# Shaping a minibinder for carbon monoxide dehydrogenase subunit G

## The starting design

The starting design was a three-helix minibinder of 74 residues, set against carbon monoxide dehydrogenase subunit G from Tsukamurella.

Target sequence: MRITTTVTVAAPRTAVFAAFADIENAPARMSGIESVDFVSDVRTGLGTRWRETRRMYGRAATEEMEITAFDAPSGYTVEADGPGVRYRTEFRFEDDGAGTRVTMTFGGEPTTTVSRILAVLTKPLAGSVRKAVEADLADMKRYLERPGS

Starting binder sequence: QSLAEQFLEILDGFLGLILYAYAYDDDDDDDDDDAMVKLVDELYSIAVEAVLSPDFNPEETAKELAKKFLEAQQ

Predicted starting complex, target first:
């Protein structure tokens, strides 16, 4: 599964990049994230690692994330390991007039024969995953476009 | 970690994603939610029985589960 979506944010690219890369404050800005718990000493930039918890219908789901590429203010990559799957999220930030175009690409790569076979189960889910990603991006856009913030 | 435990962890990850997607994806008047929960339970039951079999084959079991899921979609 591979999902690409784009949002335009009315803010300079350096500010947009900094807000997205500010992992520590993501729970305050994105309603989909309940908490982050850092594993690494660094809190942003290459090699940053954290556990990210999302709560859905009273159930907590936690994934360990790592920034594996970091090219401020142009983009960064987050990767996570699940059982039999490696997840990858890429963020790209491009000037768009006085604002910024944010492009997010999300994908999961099966790492075992079993998971390659079971990946067919994800075919009908692409729309729902896109909606979840779009909600996260909309939260960040709302945060960055607030007057007097 | 045994082969059975690894298989069930992988399967549980995919089945969890299915349940998440159905719970989040437009609950308005989707009468298929009960059918999907029953399908998820059935797939898991098949897997549990398969991993207890002395002839357990993870790849063949995964193919059986995938086939059953796809057939239920159509």
């Amino acid at each position: 599964m591979r999902i690409t979506t784009t949002v335009t944010v009315a803010a300079p690219r350096t500010a947009v990049f900094a807000a997205f890369a500010d992992i520590e404050n993501a729970p305050a800005r994105m309603s989909g994230i309940e908490s982050v718990d850092f594993v690494s000493d660094v809190r942003t930039g290459l090699g940053t690692r954290w556990r990210e918890t999302r709560r859905m219908y009273g159930r907590a789901a936690t994934e360990e994330m790592e920034i594996t590429a970091f090219d401020a203010p142009s983009g960064y990559t987050v990767e996570a390991d699940g059982p039999g799957v490696r997840y990858r999220t890429e963020f790209r930030f491009e000037d768009d007039g006085a604002g910024t175009r944010v492009t997010m690409t999300f994908g999961g790569e099966p790492t075992t024969t079993v998971s390659r076979i079971l990946a067919v189960l994800t075919k009908p889910l692409a729309g729902s995953v896109r909606k979840a990603v779009e909600a996260d991006l909309a939260d960040m856009k709302r945060y960055l476009e607030r007057p007097g913030s | 970690q045994s082969l059975a435990e690894q298989f069930l962890e992988i399967l549980d990850g995919f089945l969890g994603l299915i349940l998440y997607a159905y719970a989040y994806d437009d609950d308005d008047d989707d009468d298929d939610d009960d059918a999907m929960v029953k399908l998820v339970d059935e797939l898991y039951s098949i897997a549990v029985e398969a991993v207890l079999s002395p002839d357990f084959n993870p790849e063949e079991t995964a193919k059986e589960l995938a086939k059953k899921f796809l057939e239920a979609q159509q």

All structures were computed, and computation rather than measurement decided whether a change strengthened, weakened or preserved binding.

The binder's first and third helices lay against a largely nonpolar helical stretch of the target. In the first, Ile10 met target Pro83, Gly84, Val114 and Ser115, while Phe14 sat among target Val85, Ser115, Leu118, Ala119 and Thr122. Farther along, binder Ala23 touched target Tyr57, and binder Asp25 formed a salt bridge with target Lys131. The third helix covered target Ile117 and its neighbors.

Each variant was built on the working design, meaning the best so far, and compared with it. Every changed position belongs to the binder.

## Phe7Glu and Ala23Lys

The complex bearing Phe7Glu and Ala23Lys was predicted to be far looser than that of the working design. Phe7 had rested on target Val114, and Ala23 had hydrogen-bonded through its backbone to target Tyr57. The variant could not be placed reliably. Charges at these nonpolar contacts may have been costly, though neither change was tested alone.

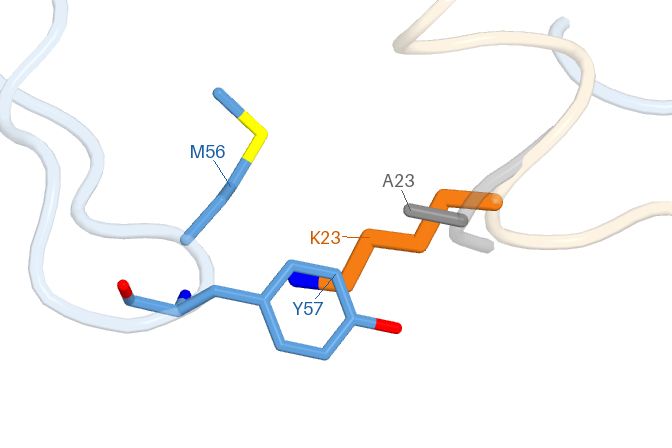
Ala23Lys laid onto the earlier design's pose near target Met56 and Tyr57, with the old side chain gray, the new one orange and target residues blue. Dashes in these pictures mark polar contacts in a single prediction; the text counts only contacts that most of the models share.

## Ala21Ile, Ala62Leu and Ala66Thr

With Ala21Ile, Ala62Leu and Ala66Thr, the modelled interface was much worse than the working design's. Ala21 had faced target Leu125 and Ser128, Ala62 had met target Ile117 and Leu118, and Ala66 had grazed the same helix. No dependable pose emerged. Enlarging three small side chains may have kept the helices apart.

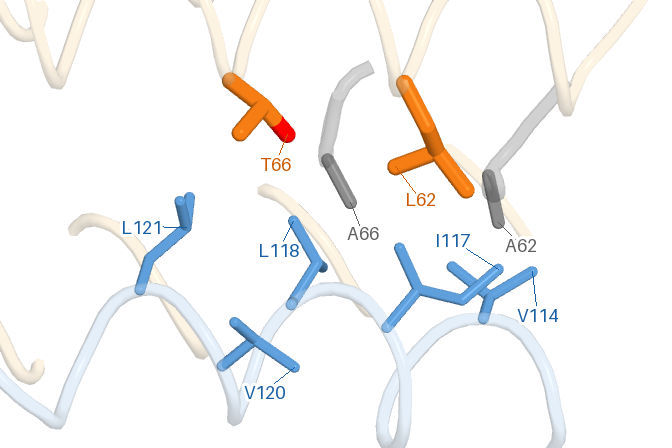
Ala62Leu and Ala66Thr beside target Val114, Ile117, Leu118, Val120 and Leu121.

## Glu59Leu

Variant Glu59Leu showed essentially no change in predicted affinity. In helix 3, leucine kept glutamate's contacts with target Thr113 and Ile117 and added target Val114. The extra nonpolar contact brought no evident benefit, and Glu59 stayed.

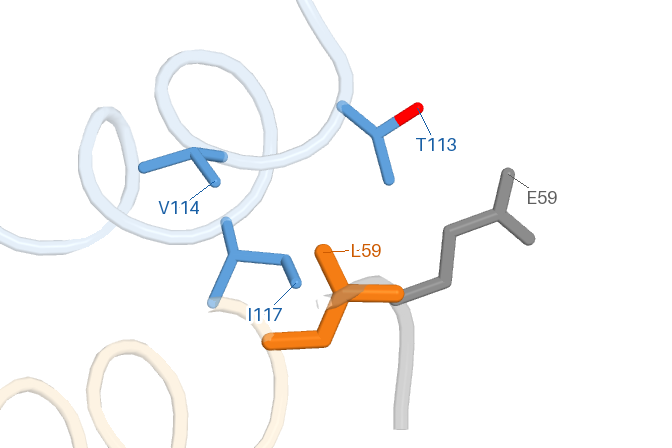
Glu59Leu beside target Thr113, Val114 and Ile117.

## Phe14Asn and Glu59Ser

Phe14Asn with Glu59Ser likely loosened the modelled complex. Asn14 retained only target Leu118 from the phenyl ring's broad set of partners, while Ser59 scarcely reached the target. Emptying the space around position 14 was a plausible cause, although both changes removed packing.

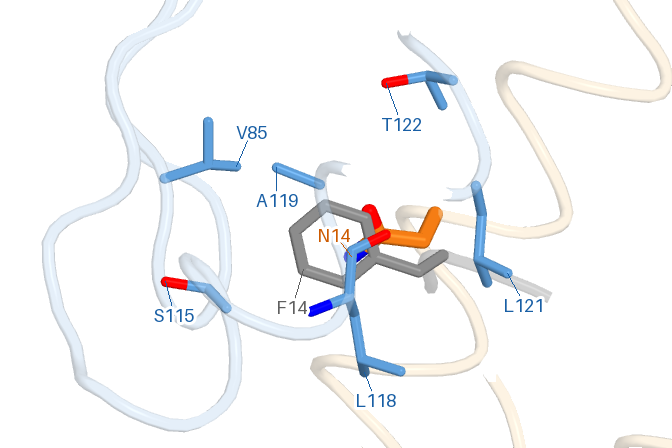
Phe14Asn among target Val85, Ser115, Leu118, Ala119, Leu121 and Thr122.

## Phe7Leu, Phe14Tyr and Asp25Trp

The predicted interface for Phe7Leu, Phe14Tyr and Asp25Trp was about equal to the working design's. Tyr14 preserved the ring's packing and added hydrogen bonds to target Ser115. Leu7 only brushed target Val114, and Trp25 traded aspartate's polar bonds for contact with target Leu125 and Ser128. Gains and losses may have cancelled, and none of the changes was kept.

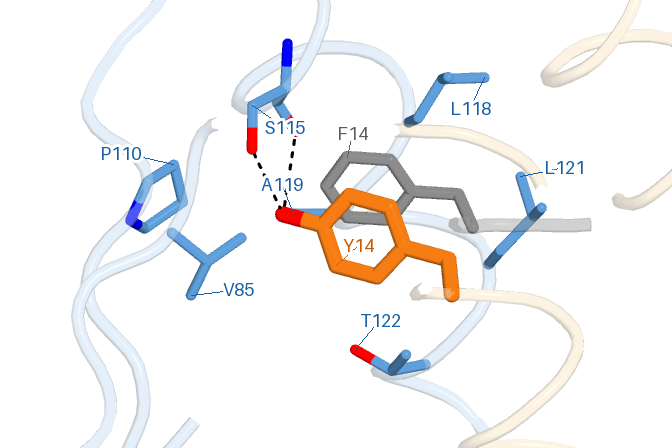
Phe14Tyr with target Val85, Ser115, Leu118, Ala119 and Thr122.

## Phe7Leu, Leu17Met and Asp25Ser

The variant with Phe7Leu, Leu17Met and Asp25Ser left predicted affinity about where it was. Leu17 had hardly touched the target, whereas methionine reached target Met1 and Tyr87. Leu7 again made little contact, and Ser25 lost the salt bridge to target Lys131. That bridge therefore seemed dispensable, unless the methionine compensated.

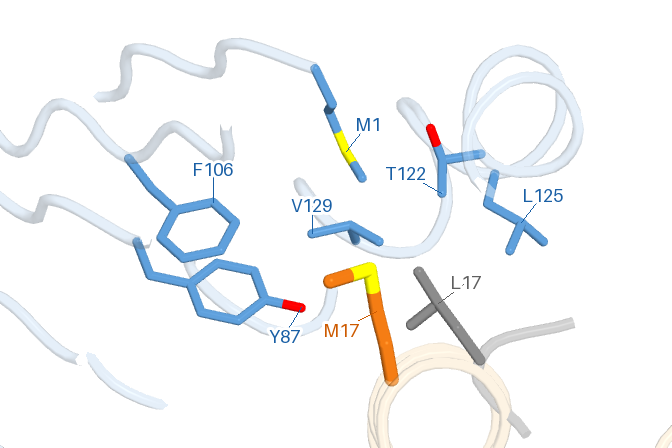
Leu17Met near target Met1, Tyr87, Phe106, Thr122, Leu125 and Val129.

## Leu15Pro, Leu52Gln and Gln73Met

The complex bearing Leu15Pro, Leu52Gln and Gln73Met was expected to be looser. None of the original residues had a persistent target contact, and Met73 merely grazed target Pro124, so contacts did not explain the result. Proline lacks the backbone NH that a helix needs and may have disturbed helix 1.

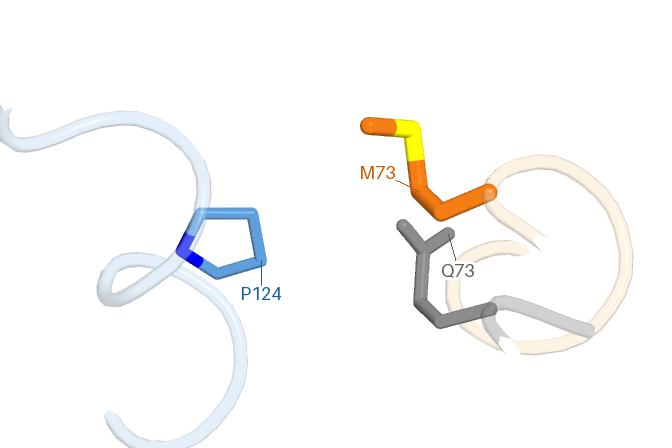
Gln73Met near target Pro124.

## Leu11Lys, Ala23Val and Phe69Trp

For Leu11Lys, Ala23Val and Phe69Trp, the computed interface was far poorer, with no trustworthy pose. Leu11 had contacted target Leu118, Ala23 target Tyr57, and Phe69 target Leu121 and Pro124. Either a charge against leucine or added bulk at the other two sites could have been responsible.

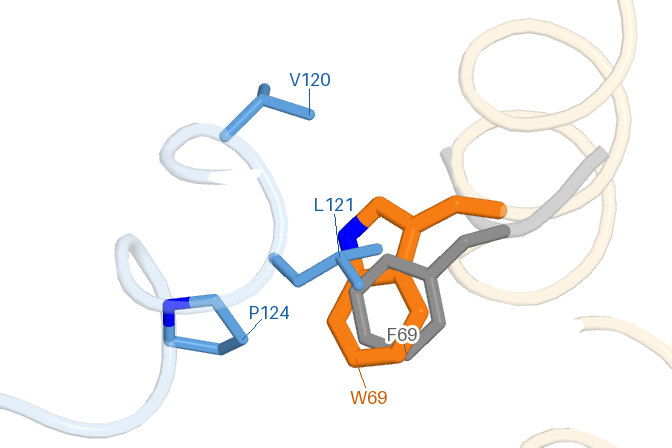
Phe69Trp laid onto the earlier design's pose near target Val120, Leu121 and Pro124.

## Phe14Tyr

Variant Phe14Tyr gave a predicted gain in affinity and became the working design. Tyrosine kept all of phenylalanine's partners, and its hydroxyl allowed a hydrogen bond to the backbone of target Ser115. The site apparently suited a ring with a polar tip. The accompanying Phe7Leu and Asp25Trp may have masked this benefit earlier.

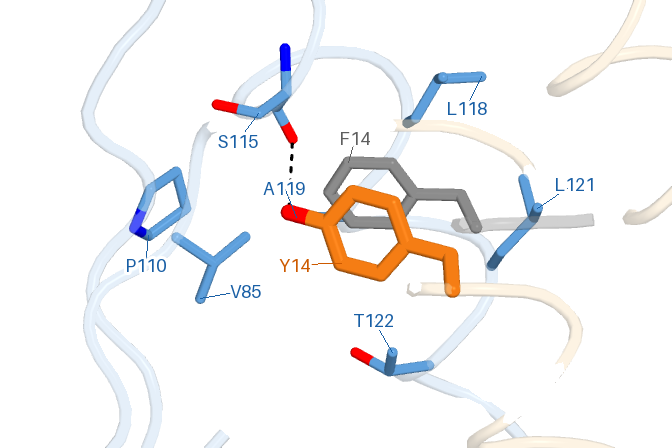
Phe14Tyr among target Val85, Pro110, Ser115, Leu118, Ala119, Leu121 and Thr122.

## Phe7Asn, Ala23Asn and Leu70Ala

The complex with Phe7Asn, Ala23Asn and Leu70Ala was predicted to be much looser and could not be positioned with confidence. In the working design, these positions had touched target Val114, Met56 and Pro124, respectively. Two nonpolar contacts became polar and another was trimmed. Each variant enlarging Ala23 had fared very poorly, but always alongside other changes.

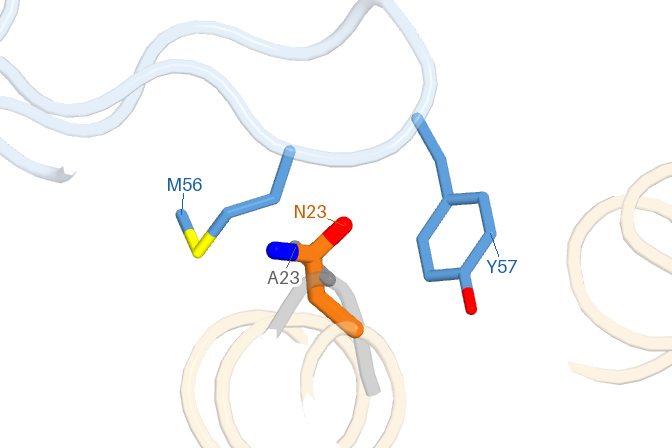
Ala23Asn beside target Met56 and Tyr57.

## Ile10Ser, Leu19Ala and Val51Ile

The modelled interface for Ile10Ser, Leu19Ala and Val51Ile was far worse. Ser10 hydrogen-bonded to the backbone of target Pro83 but gave up isoleucine's packing against that loop and target Val114 and Ser115. Ala19 kept target Met56 and Tyr57 but lost target Arg59, and position 51 stayed out of contact. The new hydrogen bond was probably a poor exchange for the lost packing.

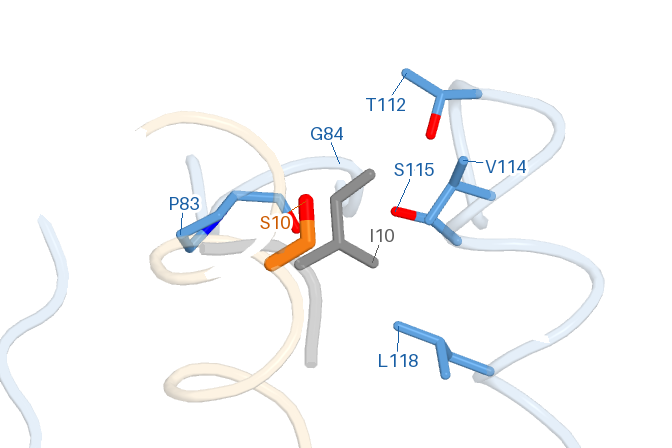
Ile10Ser near target Pro83, Gly84, Val114 and Ser115.

## Ile18Arg and Asp25Phe

The variant with Ile18Arg and Asp25Phe lost predicted affinity. Ile18 had lain against target Leu121 and Leu125, and arginine kept only the latter. Phe25 rested on target Lys131 and Ala132 without a salt bridge. Since Asp25 had been replaced before with no net loss, a charge among the leucines was the likelier problem.

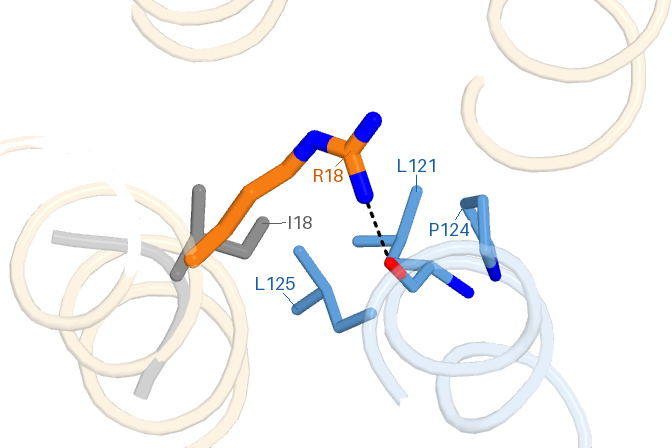
Ile18Arg beside target Leu121, Pro124 and Leu125.

## Leu15Phe, Asp25Asn and Lys63Asn

The complex bearing Leu15Phe, Asp25Asn and Lys63Asn was predicted to be about as tight as the working design's. Phe15 made fuller contact with target Leu121, Asn63 still met target Ile117, and Asn25 gave up the bridge to target Lys131. Position 25 again looked tolerant, and the working design stood.

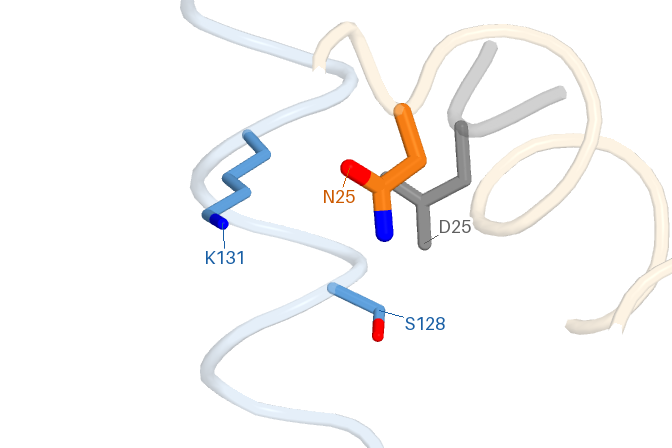
Asp25Asn near target Ser128 and Lys131.

## Val37Leu and Ala62Leu

With Val37Leu and Ala62Leu, the computed interface was worse. Leu37, in helix 2, still touched target Tyr57, and Leu62 still touched target Ile117 and Leu118. Elsewhere contacts shifted, with binder Ile18 losing target Leu121 and binder Tyr20 losing its hydrogen bond to target Asp136. The extra bulk may have nudged the binder aside, which would also fit the earlier variant containing Ala62Leu.

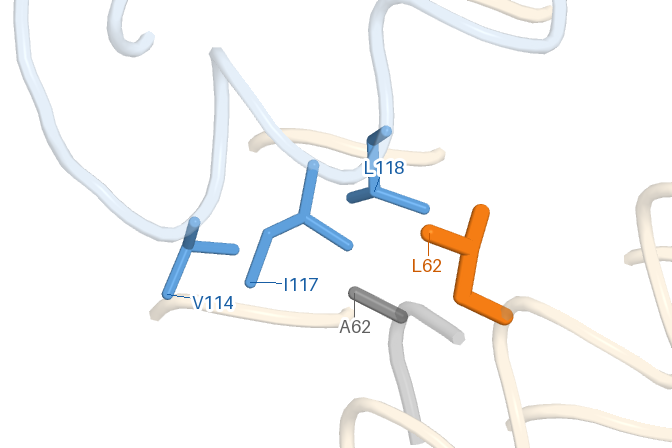
Ala62Leu beside target Val114, Ile117 and Leu118.

## Ala47Gly

Variant Ala47Gly made no appreciable difference to predicted affinity. Neither residue had a lasting target contact from this spot in helix 2. Glycine usually favors a helix less than alanine does, but no cost showed, and Ala47 remained.

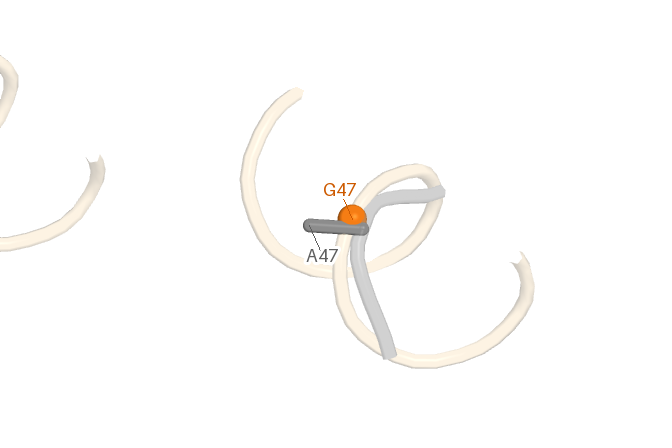
Ala47Gly, with no target residue close enough to be drawn.

## Ile10Asp and Tyr20Ile

Ile10Asp with Tyr20Ile was expected to loosen the complex. Asp10 kept only target Pro83. Ile20 kept target Met56 but lost tyrosine's contacts with target Arg54 and Ala132 and its hydrogen bond to target Asp136. Both polar replacements of Ile10 had now shed packing, suggesting a nonpolar preference, though neither was isolated.

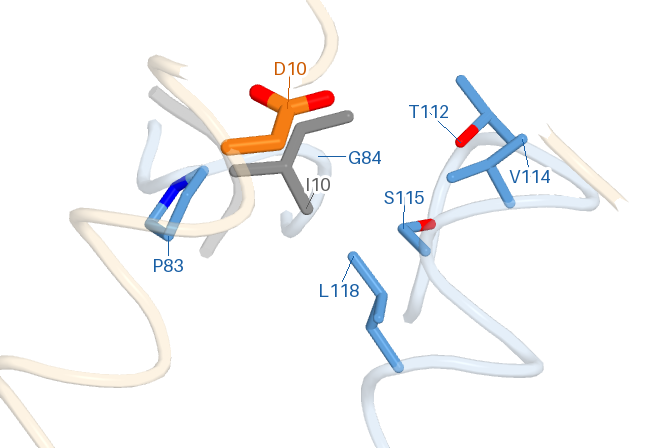
Ile10Asp near target Pro83, Gly84, Val114 and Ser115.

## Leu17Phe, Tyr22Ala and Asp33Ala

The predicted interface for Leu17Phe, Tyr22Ala and Asp33Ala was better, and all three were carried forward. Leu17 had contacted only target Thr122, while phenylalanine also reached target Met1, Phe106, Leu125 and Val129. Ala22 exchanged tyrosine's packing against target Tyr57 and Leu125 for a backbone hydrogen bond to that Tyr57, which Ala33 now also touched. Filling a nonpolar hollow and making room for the target's tyrosine could both have helped.

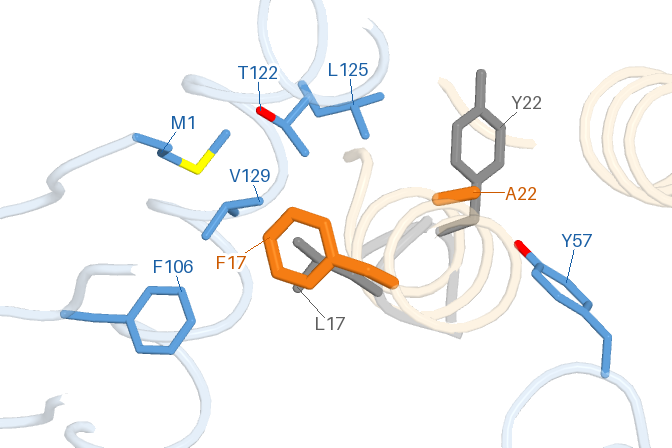
Leu17Phe and Tyr22Ala with target Met1, Tyr57, Phe106, Thr122, Leu125 and Val129.

## Ala21Gly and Asp41Trp

The variant with Ala21Gly and Asp41Trp showed a predicted loss in affinity. Gly21 gave up alanine's contact with target Leu125, as did the nearby binder Phe17. Trp41 lost aspartate's salt bridge to target Arg59 and found no steady partner. Lost packing, a more flexible helix or the missing charge could each have contributed.

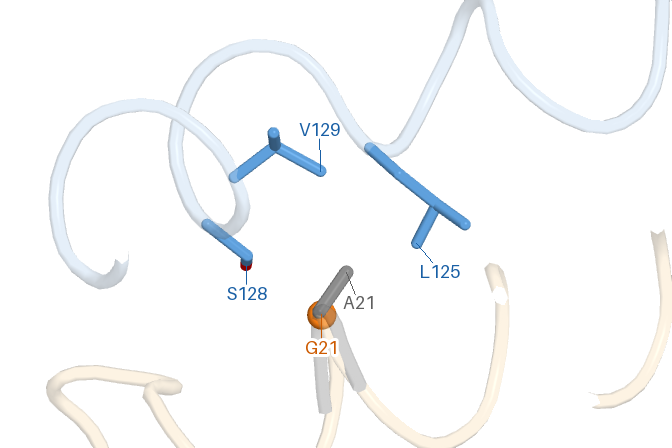
Ala21Gly near target Leu125, Ser128 and Val129.

## Leu11Phe and Tyr44Glu

The complex bearing Leu11Phe and Tyr44Glu was predicted to be tighter, and the pair was kept. Phe11 maintained the contact with target Leu118, while binder Tyr14 gained target Leu121. In helix 2, Glu44 formed a salt bridge with target Arg59, where tyrosine had made no steady contact. Charge pairing and fuller packing were both plausible reasons.

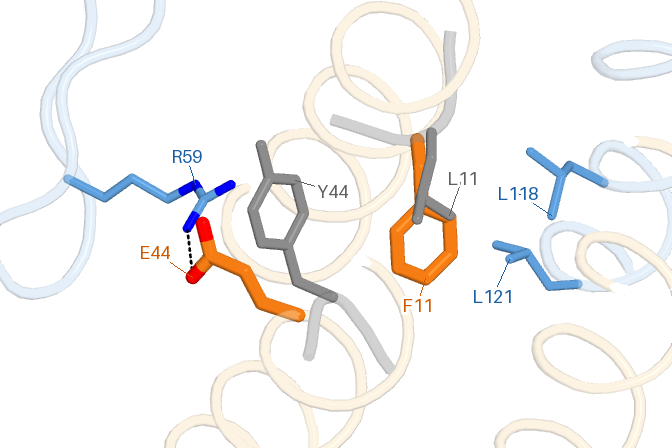
Leu11Phe and Tyr44Glu with target Arg59, Leu118 and Leu121.

## The resulting design

This variant was the best overall, combining Leu11Phe, Phe14Tyr, Leu17Phe, Tyr22Ala, Asp33Ala and Tyr44Glu. Its predicted binding was far better than that of the starting design, and its interface was modelled with confidence.

Final binder sequence: QSLAEQFLEIFDGYLGFILYAAAYDDDDDDDDADAMVKLVDELESIAVEAVLSPDFNPEETAKELAKKFLEAQQ

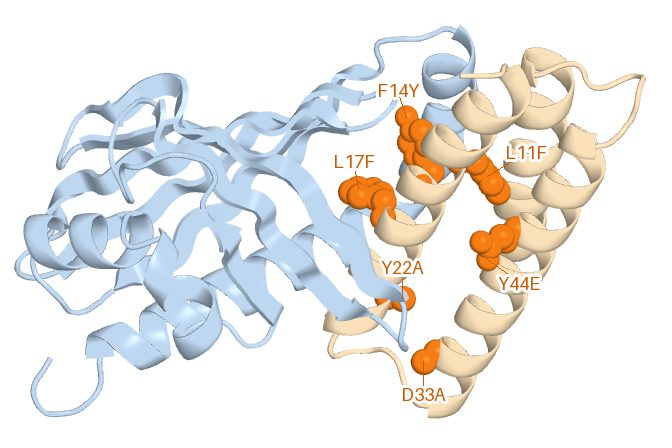
The whole final complex, with the target pale blue, the binder pale orange and side chains that differ from the start as orange spheres.

## What this target wants from a binder

The predictions favored a nonpolar face on binder helix 1, laid along the target's helix from Val114 to Val129. Binder positions 10, 14 and 17 carried the broadest contacts: isoleucine against the target's Pro83 loop, tyrosine bonded to the backbone of target Ser115, and phenylalanine reaching target Met1 and Phe106. Hydrophobic residues at binder positions 7, 11, 18 and 69 extended this face. Only Phe14Tyr showed its benefit in isolation, so the other preferences were inferred from grouped changes.

Where the chains came close, the predictions favored alanine, at binder positions 22, 23 and 33 around target Tyr57 and at 21 and 62 against the target's helix. Acidic residues suited target Arg59, as binder Glu44 illustrated. The bridge from binder Asp25 to target Lys131 seemed less important, and binder position 59 accepted glutamate or leucine.

The predictions argued against charged or small polar residues on the nonpolar face, extra bulk at binder positions 21, 23 and 62, and proline or glycine within helix 1. They favored adding polar bonds where the surrounding packing was preserved.